Scientist: The surface this binder covers is a patch of loops, short strands and a helix, rich in aromatic and charged side chains. It belongs to RlpA, a probable endolytic peptidoglycan transglycosylase from Romeriopsis navalis.

The target sequence is MPQLLGDQMAIQQGKQMLMSITPAVTSQFDQHPHRLIANWANHIRMVAGAAPLALAQAQKHMYKVIETSDVDRGTASWYGPYFHGRLTANGEIYNQYDLTAAHRTLPLGSFVQVTNRENGRSIVVRVNDRGPYYDEDSRIIDLSYKAAQILHGEDRGVMPIELVVLEARPAFPTTRPIAPQTVALNNTF

The starting design, a 92-residue minibinder, is MDKERAREILRDLKEKPGNHAILMLLGQVVHDEYFATSDPDEKAELKAIIAALLEAAEDPETFGEATVEIMDAHPRYGQKLFDALESFHARQ

Predicted starting complex, target first:
Amino acid sequence: MPQLLGDQMAIQQGKQMLMSITPAVTSQFDQHPHRLIANWANHIRMVAGAAPLALAQAQKHMYKVIETSDVDRGTASWYGPYFHGRLTANGEIYNQYDLTAAHRTLPLGSFVQVTNRENGRSIVVRVNDRGPYYDEDSRIIDLSYKAAQILHGEDRGVMPIELVVLEARPAFPTTRPIAPQTVALNNTF
Amino acid sequence: MDKERAREILRDLKEKPGNHAILMLLGQVVHDEYFATSDPDEKAELKAIIAALLEAAEDPETFGEATVEIMDAHPRYGQKLFDALESFHARQ
Repeated sequence: MPQLLGDQMAIQQGKQMLMSITPAVTSQFDQHPHRLIANWANHIRMVAGAAPLALAQAQKHMYKVIETSDVDRGTASWYGPYFHGRLTANGEIYNQYDLTAAHRTLPLGSFVQVTNRENGRSIVVRVNDRGPYYDEDSRIIDLSYKAAQILHGEDRGVMPIELVVLEARPAFPTTRPIAPQTVALNNTF
Repeated sequence: MDKERAREILRDLKEKPGNHAILMLLGQVVHDEYFATSDPDEKAELKAIIAALLEAAEDPETFGEATVEIMDAHPRYGQKLFDALESFHARQ
């Protein structure tokens, strides 16, 4: 299962680390680091006969978050490239290649799962900004460019989405490791 | 466009919620218009508007007046930008 260990990503089986991946390694690829580790985890899972993880499933394991019953439907847009390098509401620098979003009211640092309702693609993003402020009756989130690209919604300016608020996994231990066990192979390469 | 009303709104919004929210709002309007048109001249104008707004945002003290001048200089989009500001202001 994909895990975050400081600035590194790892694939673990039980308490055993099978591999760790640094920013130095992931920066050599065109894919987002979360896509890369999901693909590598799924290669291991396929060999072990385990079901592949969708990207959002891998992200929820890495962030140690679970879905809540707080679900909203509306439209998403994304930041134009002109905003790259500007400060967000929490003082971060907007990087259009990070998986981030703007939301009017969720706490900064919150994670949400966004599903493009036209194609069923899902991604987890971190809220680091406020907005959207335009068309508020329908527009509920603005995505980073990379998040919109992964959802295959960047070419339309807006997309219909479902948003699920995520929360920290409960303190109760999981009964088993997130490791390759059985797989219905999903093409994640 | 009522320029004096626009100045009043931008002055109020600078105090709450701040110039960052103004820039994001106007950028969202420009983004929507960019994807609503296929005319390359209109797309070029929309790029010029957002570039000007981003430059104006570098100086918080003059951002409001610069924004009024940008909207006034672009009559194709100025009223829509103003209407968005007015609607946002009413919700504050």

Colleague: The binder lays helix 2 across that patch, with helix 3 beside target Y82 and F83, and helix 5 beside target Y133 and Y134. Every structure and binding effect we discuss is computed, not measured.

Scientist: Each trial mutates the incumbent, the best design so far. What does E58K do in helix 3?

Colleague: It is predicted to weaken binding. Binder E58 forms a salt bridge with target R86, and the lysine variant has no reliable placement on the target. Putting a positive charge near that arginine is a plausible cause.

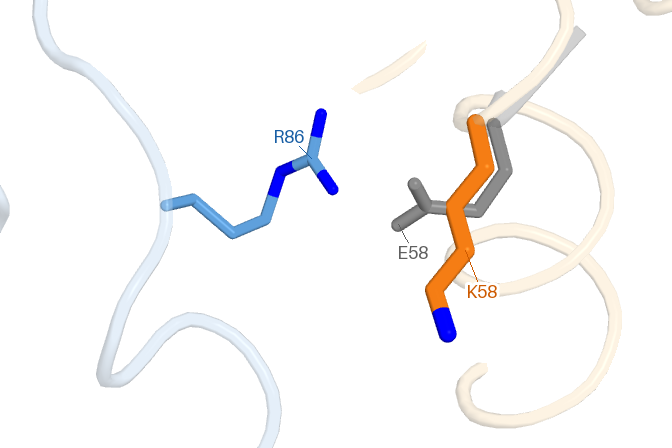
E58K near target R86, with the old side chain gray, the new one orange and the target's residues blue. The close-ups each come from a single predicted structure, whose polar contacts are dashed; the description keeps to bonds found in a majority of the models.

Scientist: What about M24W, in helix 2?

Colleague: It scores below the incumbent. The methionine lies against target Y79, F83 and Y133, whereas with tryptophan the binding mode becomes uncertain. A rigid double ring may not fit where a flexible chain does.

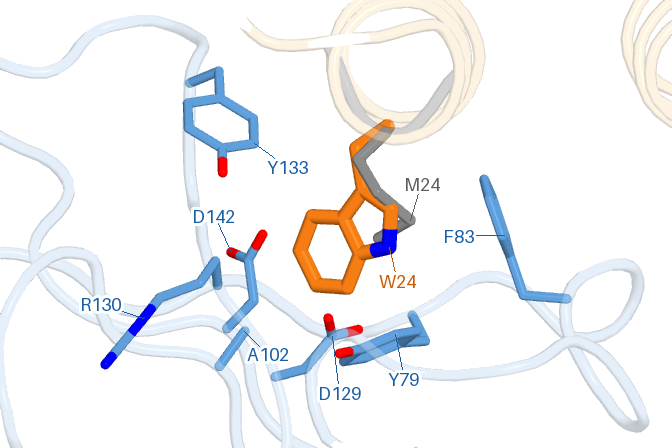
M24W among target Y79, F83, D129 and Y133.

Scientist: And H31F, further along that helix?

Colleague: That mutation is predicted to be deleterious. Binder H31 rests against target W78 and G157, hydrogen bonding to S77 and the G157 backbone. Phenylalanine keeps a ring but cannot make those bonds, which may be why no convincing complex emerges.

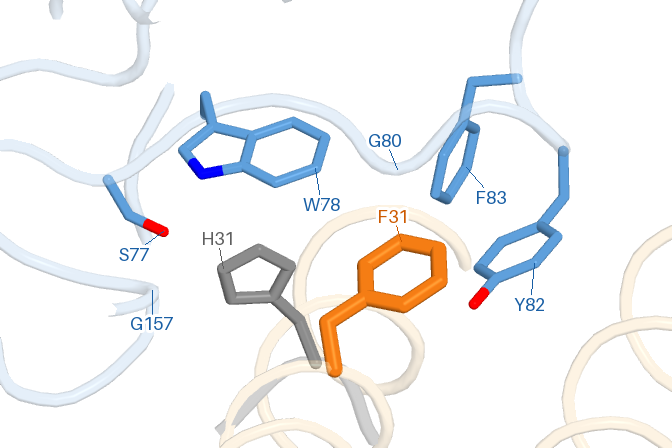
H31F laid onto the earlier design's pose, near target S77, W78 and G157.

Scientist: How does M24K fare?

Colleague: It is predicted to strengthen binding greatly, and becomes the incumbent. Like methionine, lysine touches target F83 and Y133, but it adds a salt bridge to D129 and a hydrogen bond to the R130 backbone. The site seems to suit a long hydrocarbon stem with a charged tip that reaches polar groups among the rings.

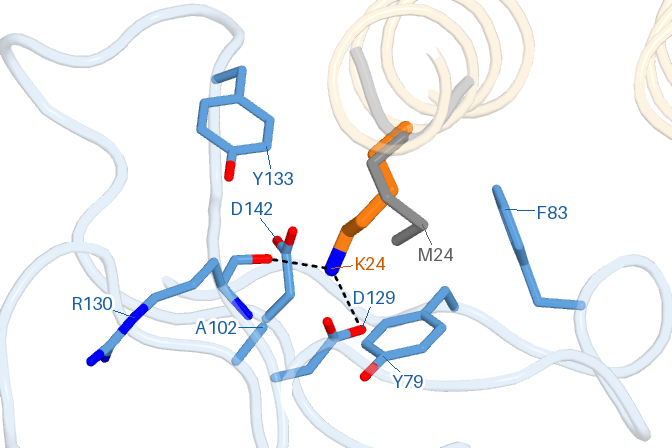
M24K with target F83, D129, R130 and Y133.

Scientist: What happens next door, with L25Q?

Colleague: It scores far below the incumbent. Leucine covers target Y133 and Y134, while glutamine keeps only Y133. Binder A21 and K24 also lose Y133, and L23 loses F83. New contacts appear, from binder H20 to target L87, H31 to the W78 backbone and D32 to S77, but they apparently cannot make up for the poorer hydrophobic packing.

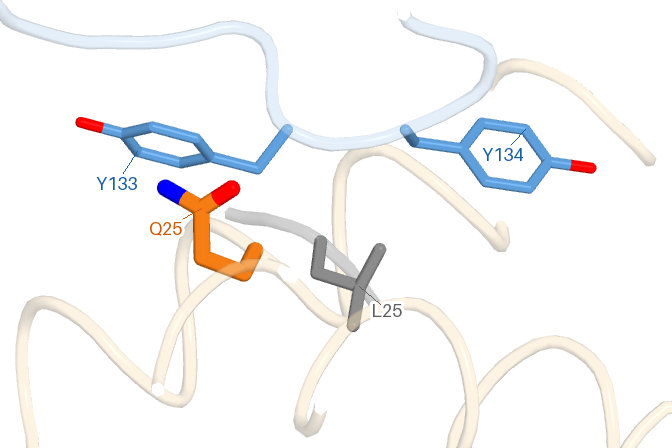
L25Q beside target Y133 and Y134.

Scientist: And V29A, one turn further on?

Colleague: It is predicted to be neutral, so the incumbent stays. Both valine and alanine touch target Y134, suggesting that valine's extra methyl groups contribute little.

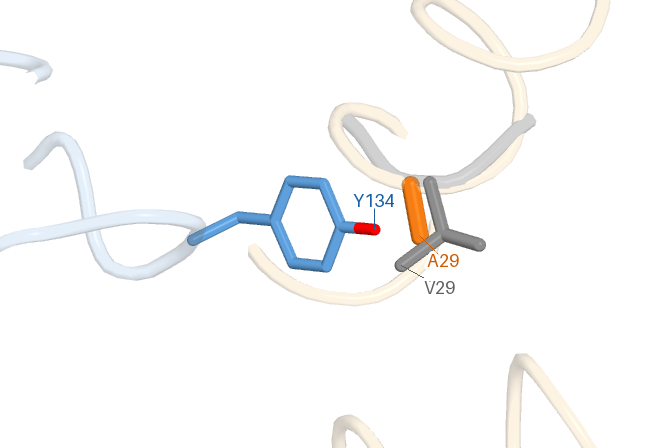
V29A beside target Y134.

Scientist: What does K24L do?

Colleague: It is predicted to destabilize the complex severely. Leucine can replace neither the lysine's salt bridge to target D129 nor its bond to the R130 backbone, and the variant cannot be placed with confidence. Since uncharged methionine does give a defined complex, leucine's shorter, branched shape may also matter.

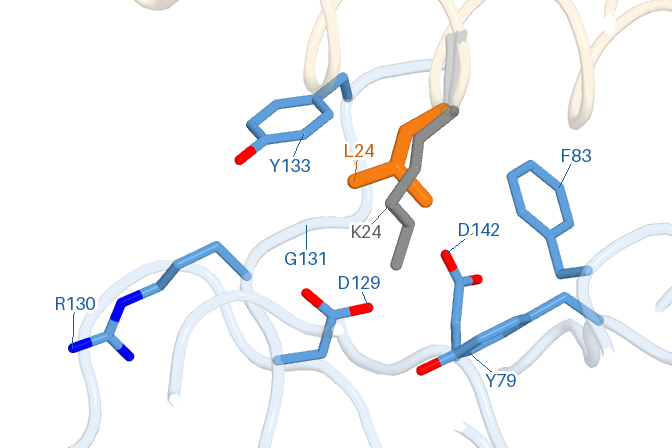
K24L laid onto the earlier design's pose, near target F83, D129, R130 and Y133.

Scientist: How about L23E, also in helix 2?

Colleague: It is predicted to be beneficial, and is carried forward with K24. Leucine leans on target F83 and R86. Glutamate gives up F83 but forms a salt bridge with R86, and binder A51 gains contact with Y82. Pairing with the arginine's charge appears to be worth more than the hydrophobic contact it replaces.

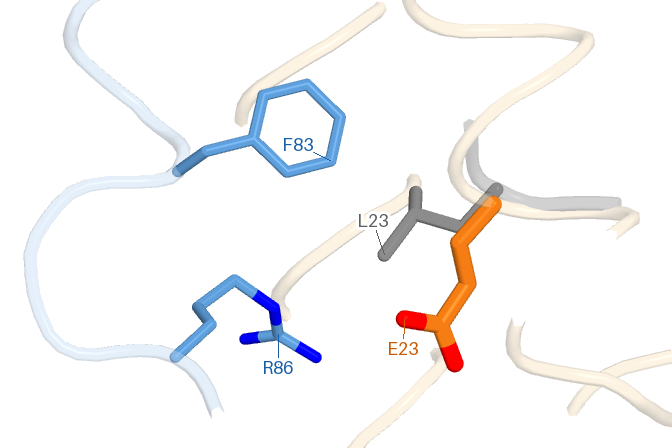
L23E with target F83 and R86.

Scientist: Over in helix 5, what comes of R91Q?

Colleague: The mutation is predicted to weaken binding. Binder R91 forms a salt bridge with target E136 and hydrogen bonds to the Y133 backbone. Glutamine, shorter and neutral, only grazes E136, so both reach and charge probably count here.

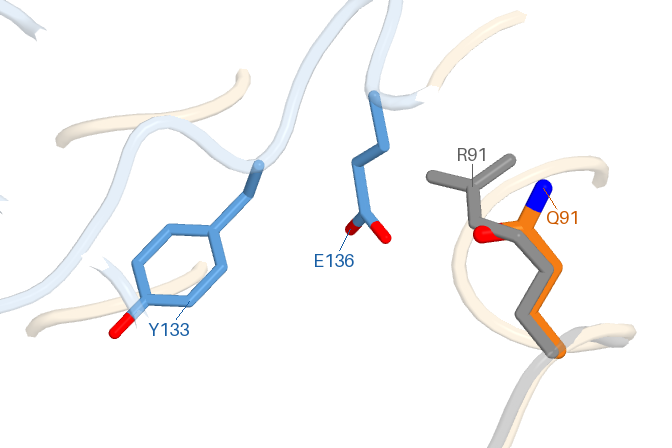
R91Q near target Y133 and E136.

Scientist: And A21M, back in helix 2?

Colleague: It scores below the incumbent. Either side chain touches target Y133, so the added bulk finds no new partner. Meanwhile binder H20 loses its hydrogen bond to D129, and R91 its packing against E136. Methionine may nudge the neighbouring contacts out of alignment.

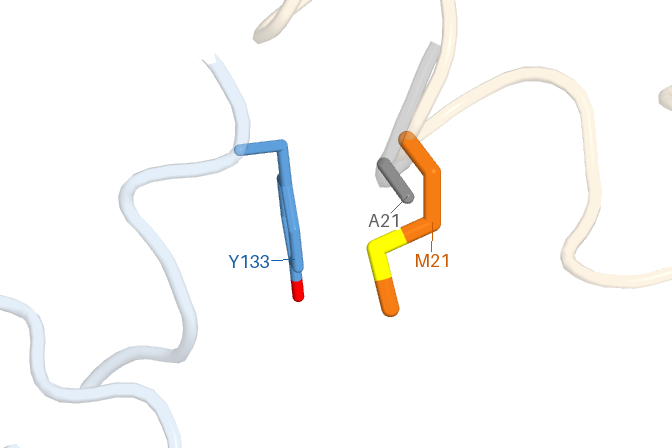
A21M beside target Y133.

Scientist: What is the effect of E58A?

Colleague: It is predicted to be deleterious. In this incumbent, binder E58 has no consistent contact with the target, and neither does alanine, so the contacts do not explain the result. As lysine also does worse here, a negative charge in the vicinity of target R86 may help even without a lasting salt bridge.

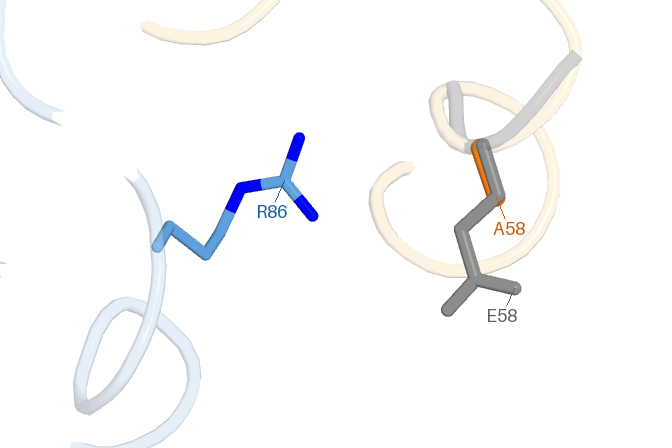
E58A in the vicinity of target R86.

Scientist: What about Q28E, in the middle of helix 2?

Colleague: It is predicted to stabilize the complex, and joins E23 and K24 in the incumbent. Glutamine touches target Y134 and hydrogen bonds to D142. Glutamate lies against P132 and Y134 and accepts hydrogen bonds from the backbone of Y133 and Y134, although it sits close to the like charge of D142.

Binder K24 changes partners too, giving up its polar bonds to target Y79, D129 and R130 and pairing with D142 instead. The backbone bonds may outweigh the repulsion, with the lysine perhaps easing it by sitting near both acids.

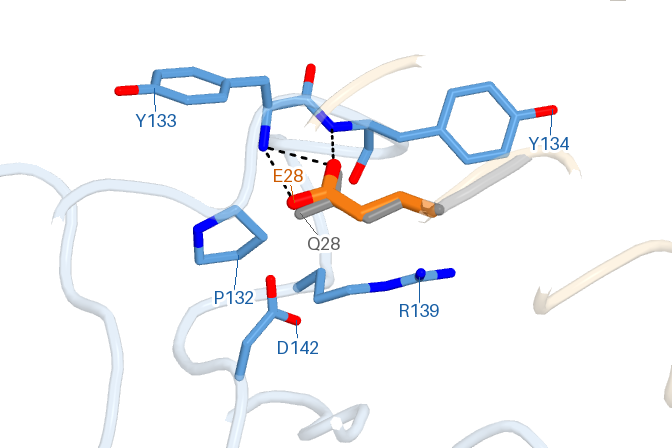
Q28E with target P132, Y133, Y134 and D142.

Scientist: How does I50M do in helix 3?

Colleague: It is predicted to weaken binding sharply. Methionine touches target Y82 and F83 just as isoleucine does, but binder A51 loses Y82 and H31 loses its packing on G157. Isoleucine's compact, branched shape may seat the helices better, though the contacts only partly account for so large a drop.

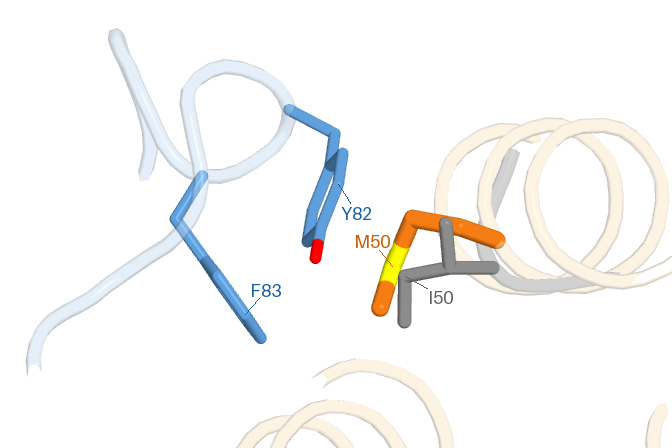
I50M against target Y82 and F83.

Scientist: And L25E?

Colleague: It scores far below the incumbent. Leucine's packing against target Y133 and Y134 gives way to a complex with no dependable arrangement. Together with the glutamine result, this suggests that the tyrosine pair needs a nonpolar partner here, and burying a charge against it would be costly.

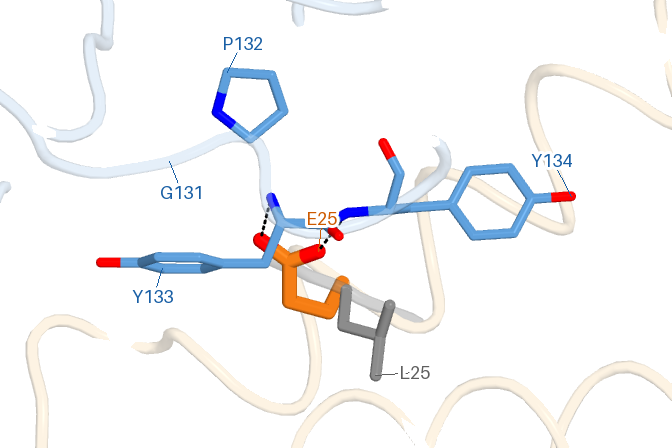
L25E near target P132, Y133 and Y134.

Scientist: What does H31Y do?

Colleague: It is predicted to be strongly deleterious. Tyrosine keeps target W78 and reaches G80 and P81, but loses histidine's hydrogen bonds to S77 and the G157 backbone. Binder A51 also loses Y82. Neither phenylalanine nor tyrosine stands in for histidine, so its smaller ring and the placement of its nitrogens seem to be what fits.

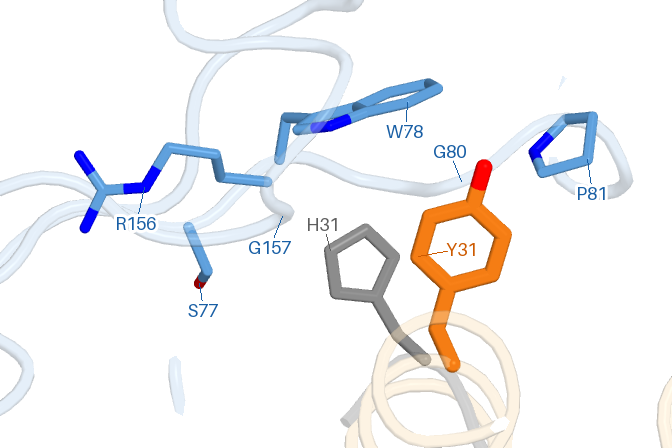
H31Y among target S77, W78, G80, P81 and G157.

Scientist: And K24S?

Colleague: The mutation is predicted to destabilize the complex greatly. In this incumbent, lysine runs along target Y79 and Y133 and forms a salt bridge with D142. Serine retains only Y133. It is polar, but presumably too short to fill the site, and it has no charge to offset D142 and the nearby binder E28.

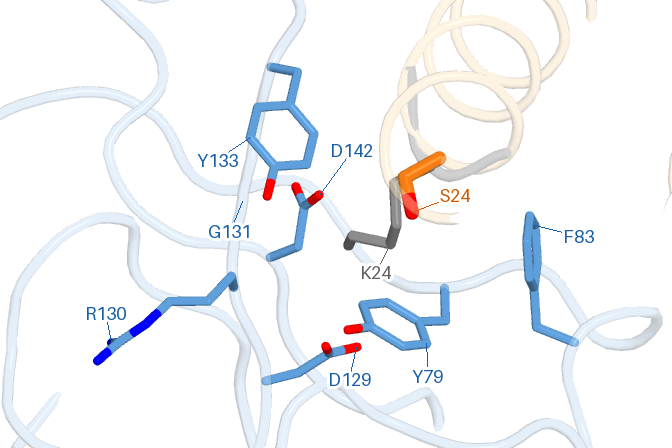
K24S with target Y79, Y133 and D142.

Scientist: Which design comes out best overall?

Colleague: The one carrying L23E, M24K and Q28E, all in helix 2. It scores far above the starting design, and its interface is predicted with confidence.

Its sequence is MDKERAREILRDLKEKPGNHAIEKLLGEVVHDEYFATSDPDEKAELKAIIAALLEAAEDPETFGEATVEIMDAHPRYGQKLFDALESFHARQ

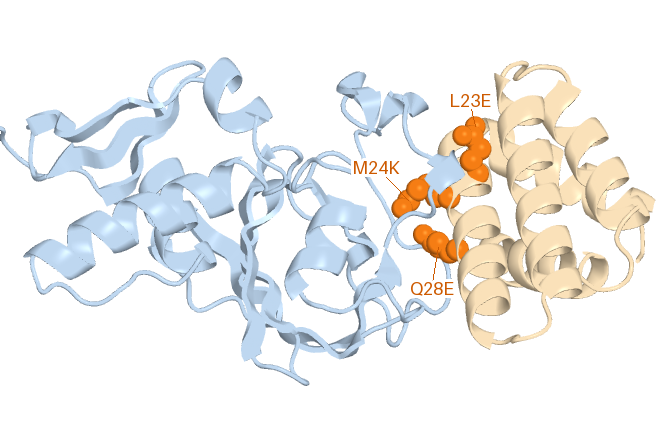
The whole final complex, target pale blue and binder pale orange, with the side chains changed by L23E, M24K and Q28E as orange spheres.

Scientist: So what does this target want from a binder?

Colleague: The predictions favor a helix that combines close packing on the aromatic residues with well-placed polar groups. Binder position 24 does best with lysine, long enough to lie along the tyrosines and reach target D129 or D142. Position 25 needs a hydrophobic side chain such as leucine against Y133 and Y134. Glutamate is preferred at 28, facing the backbone of those tyrosines, and at 23, facing R86. Histidine suits 31, where it bonds to S77 and G157.

Outside helix 2, the predictions favor isoleucine at binder position 50 against target Y82 and F83, arginine at 91 opposite E136, and, for less clear reasons, glutamate at 58. Binder H20, D32, F35, L54 and F88 also contact the target, but no trial tests them. Position 29 tolerates alanine.

They argue against bulky, branched or short replacements at 24, polar side chains at 25, larger rings at 31, methionine at 21 or 50, and removing the charge at 58 or 91.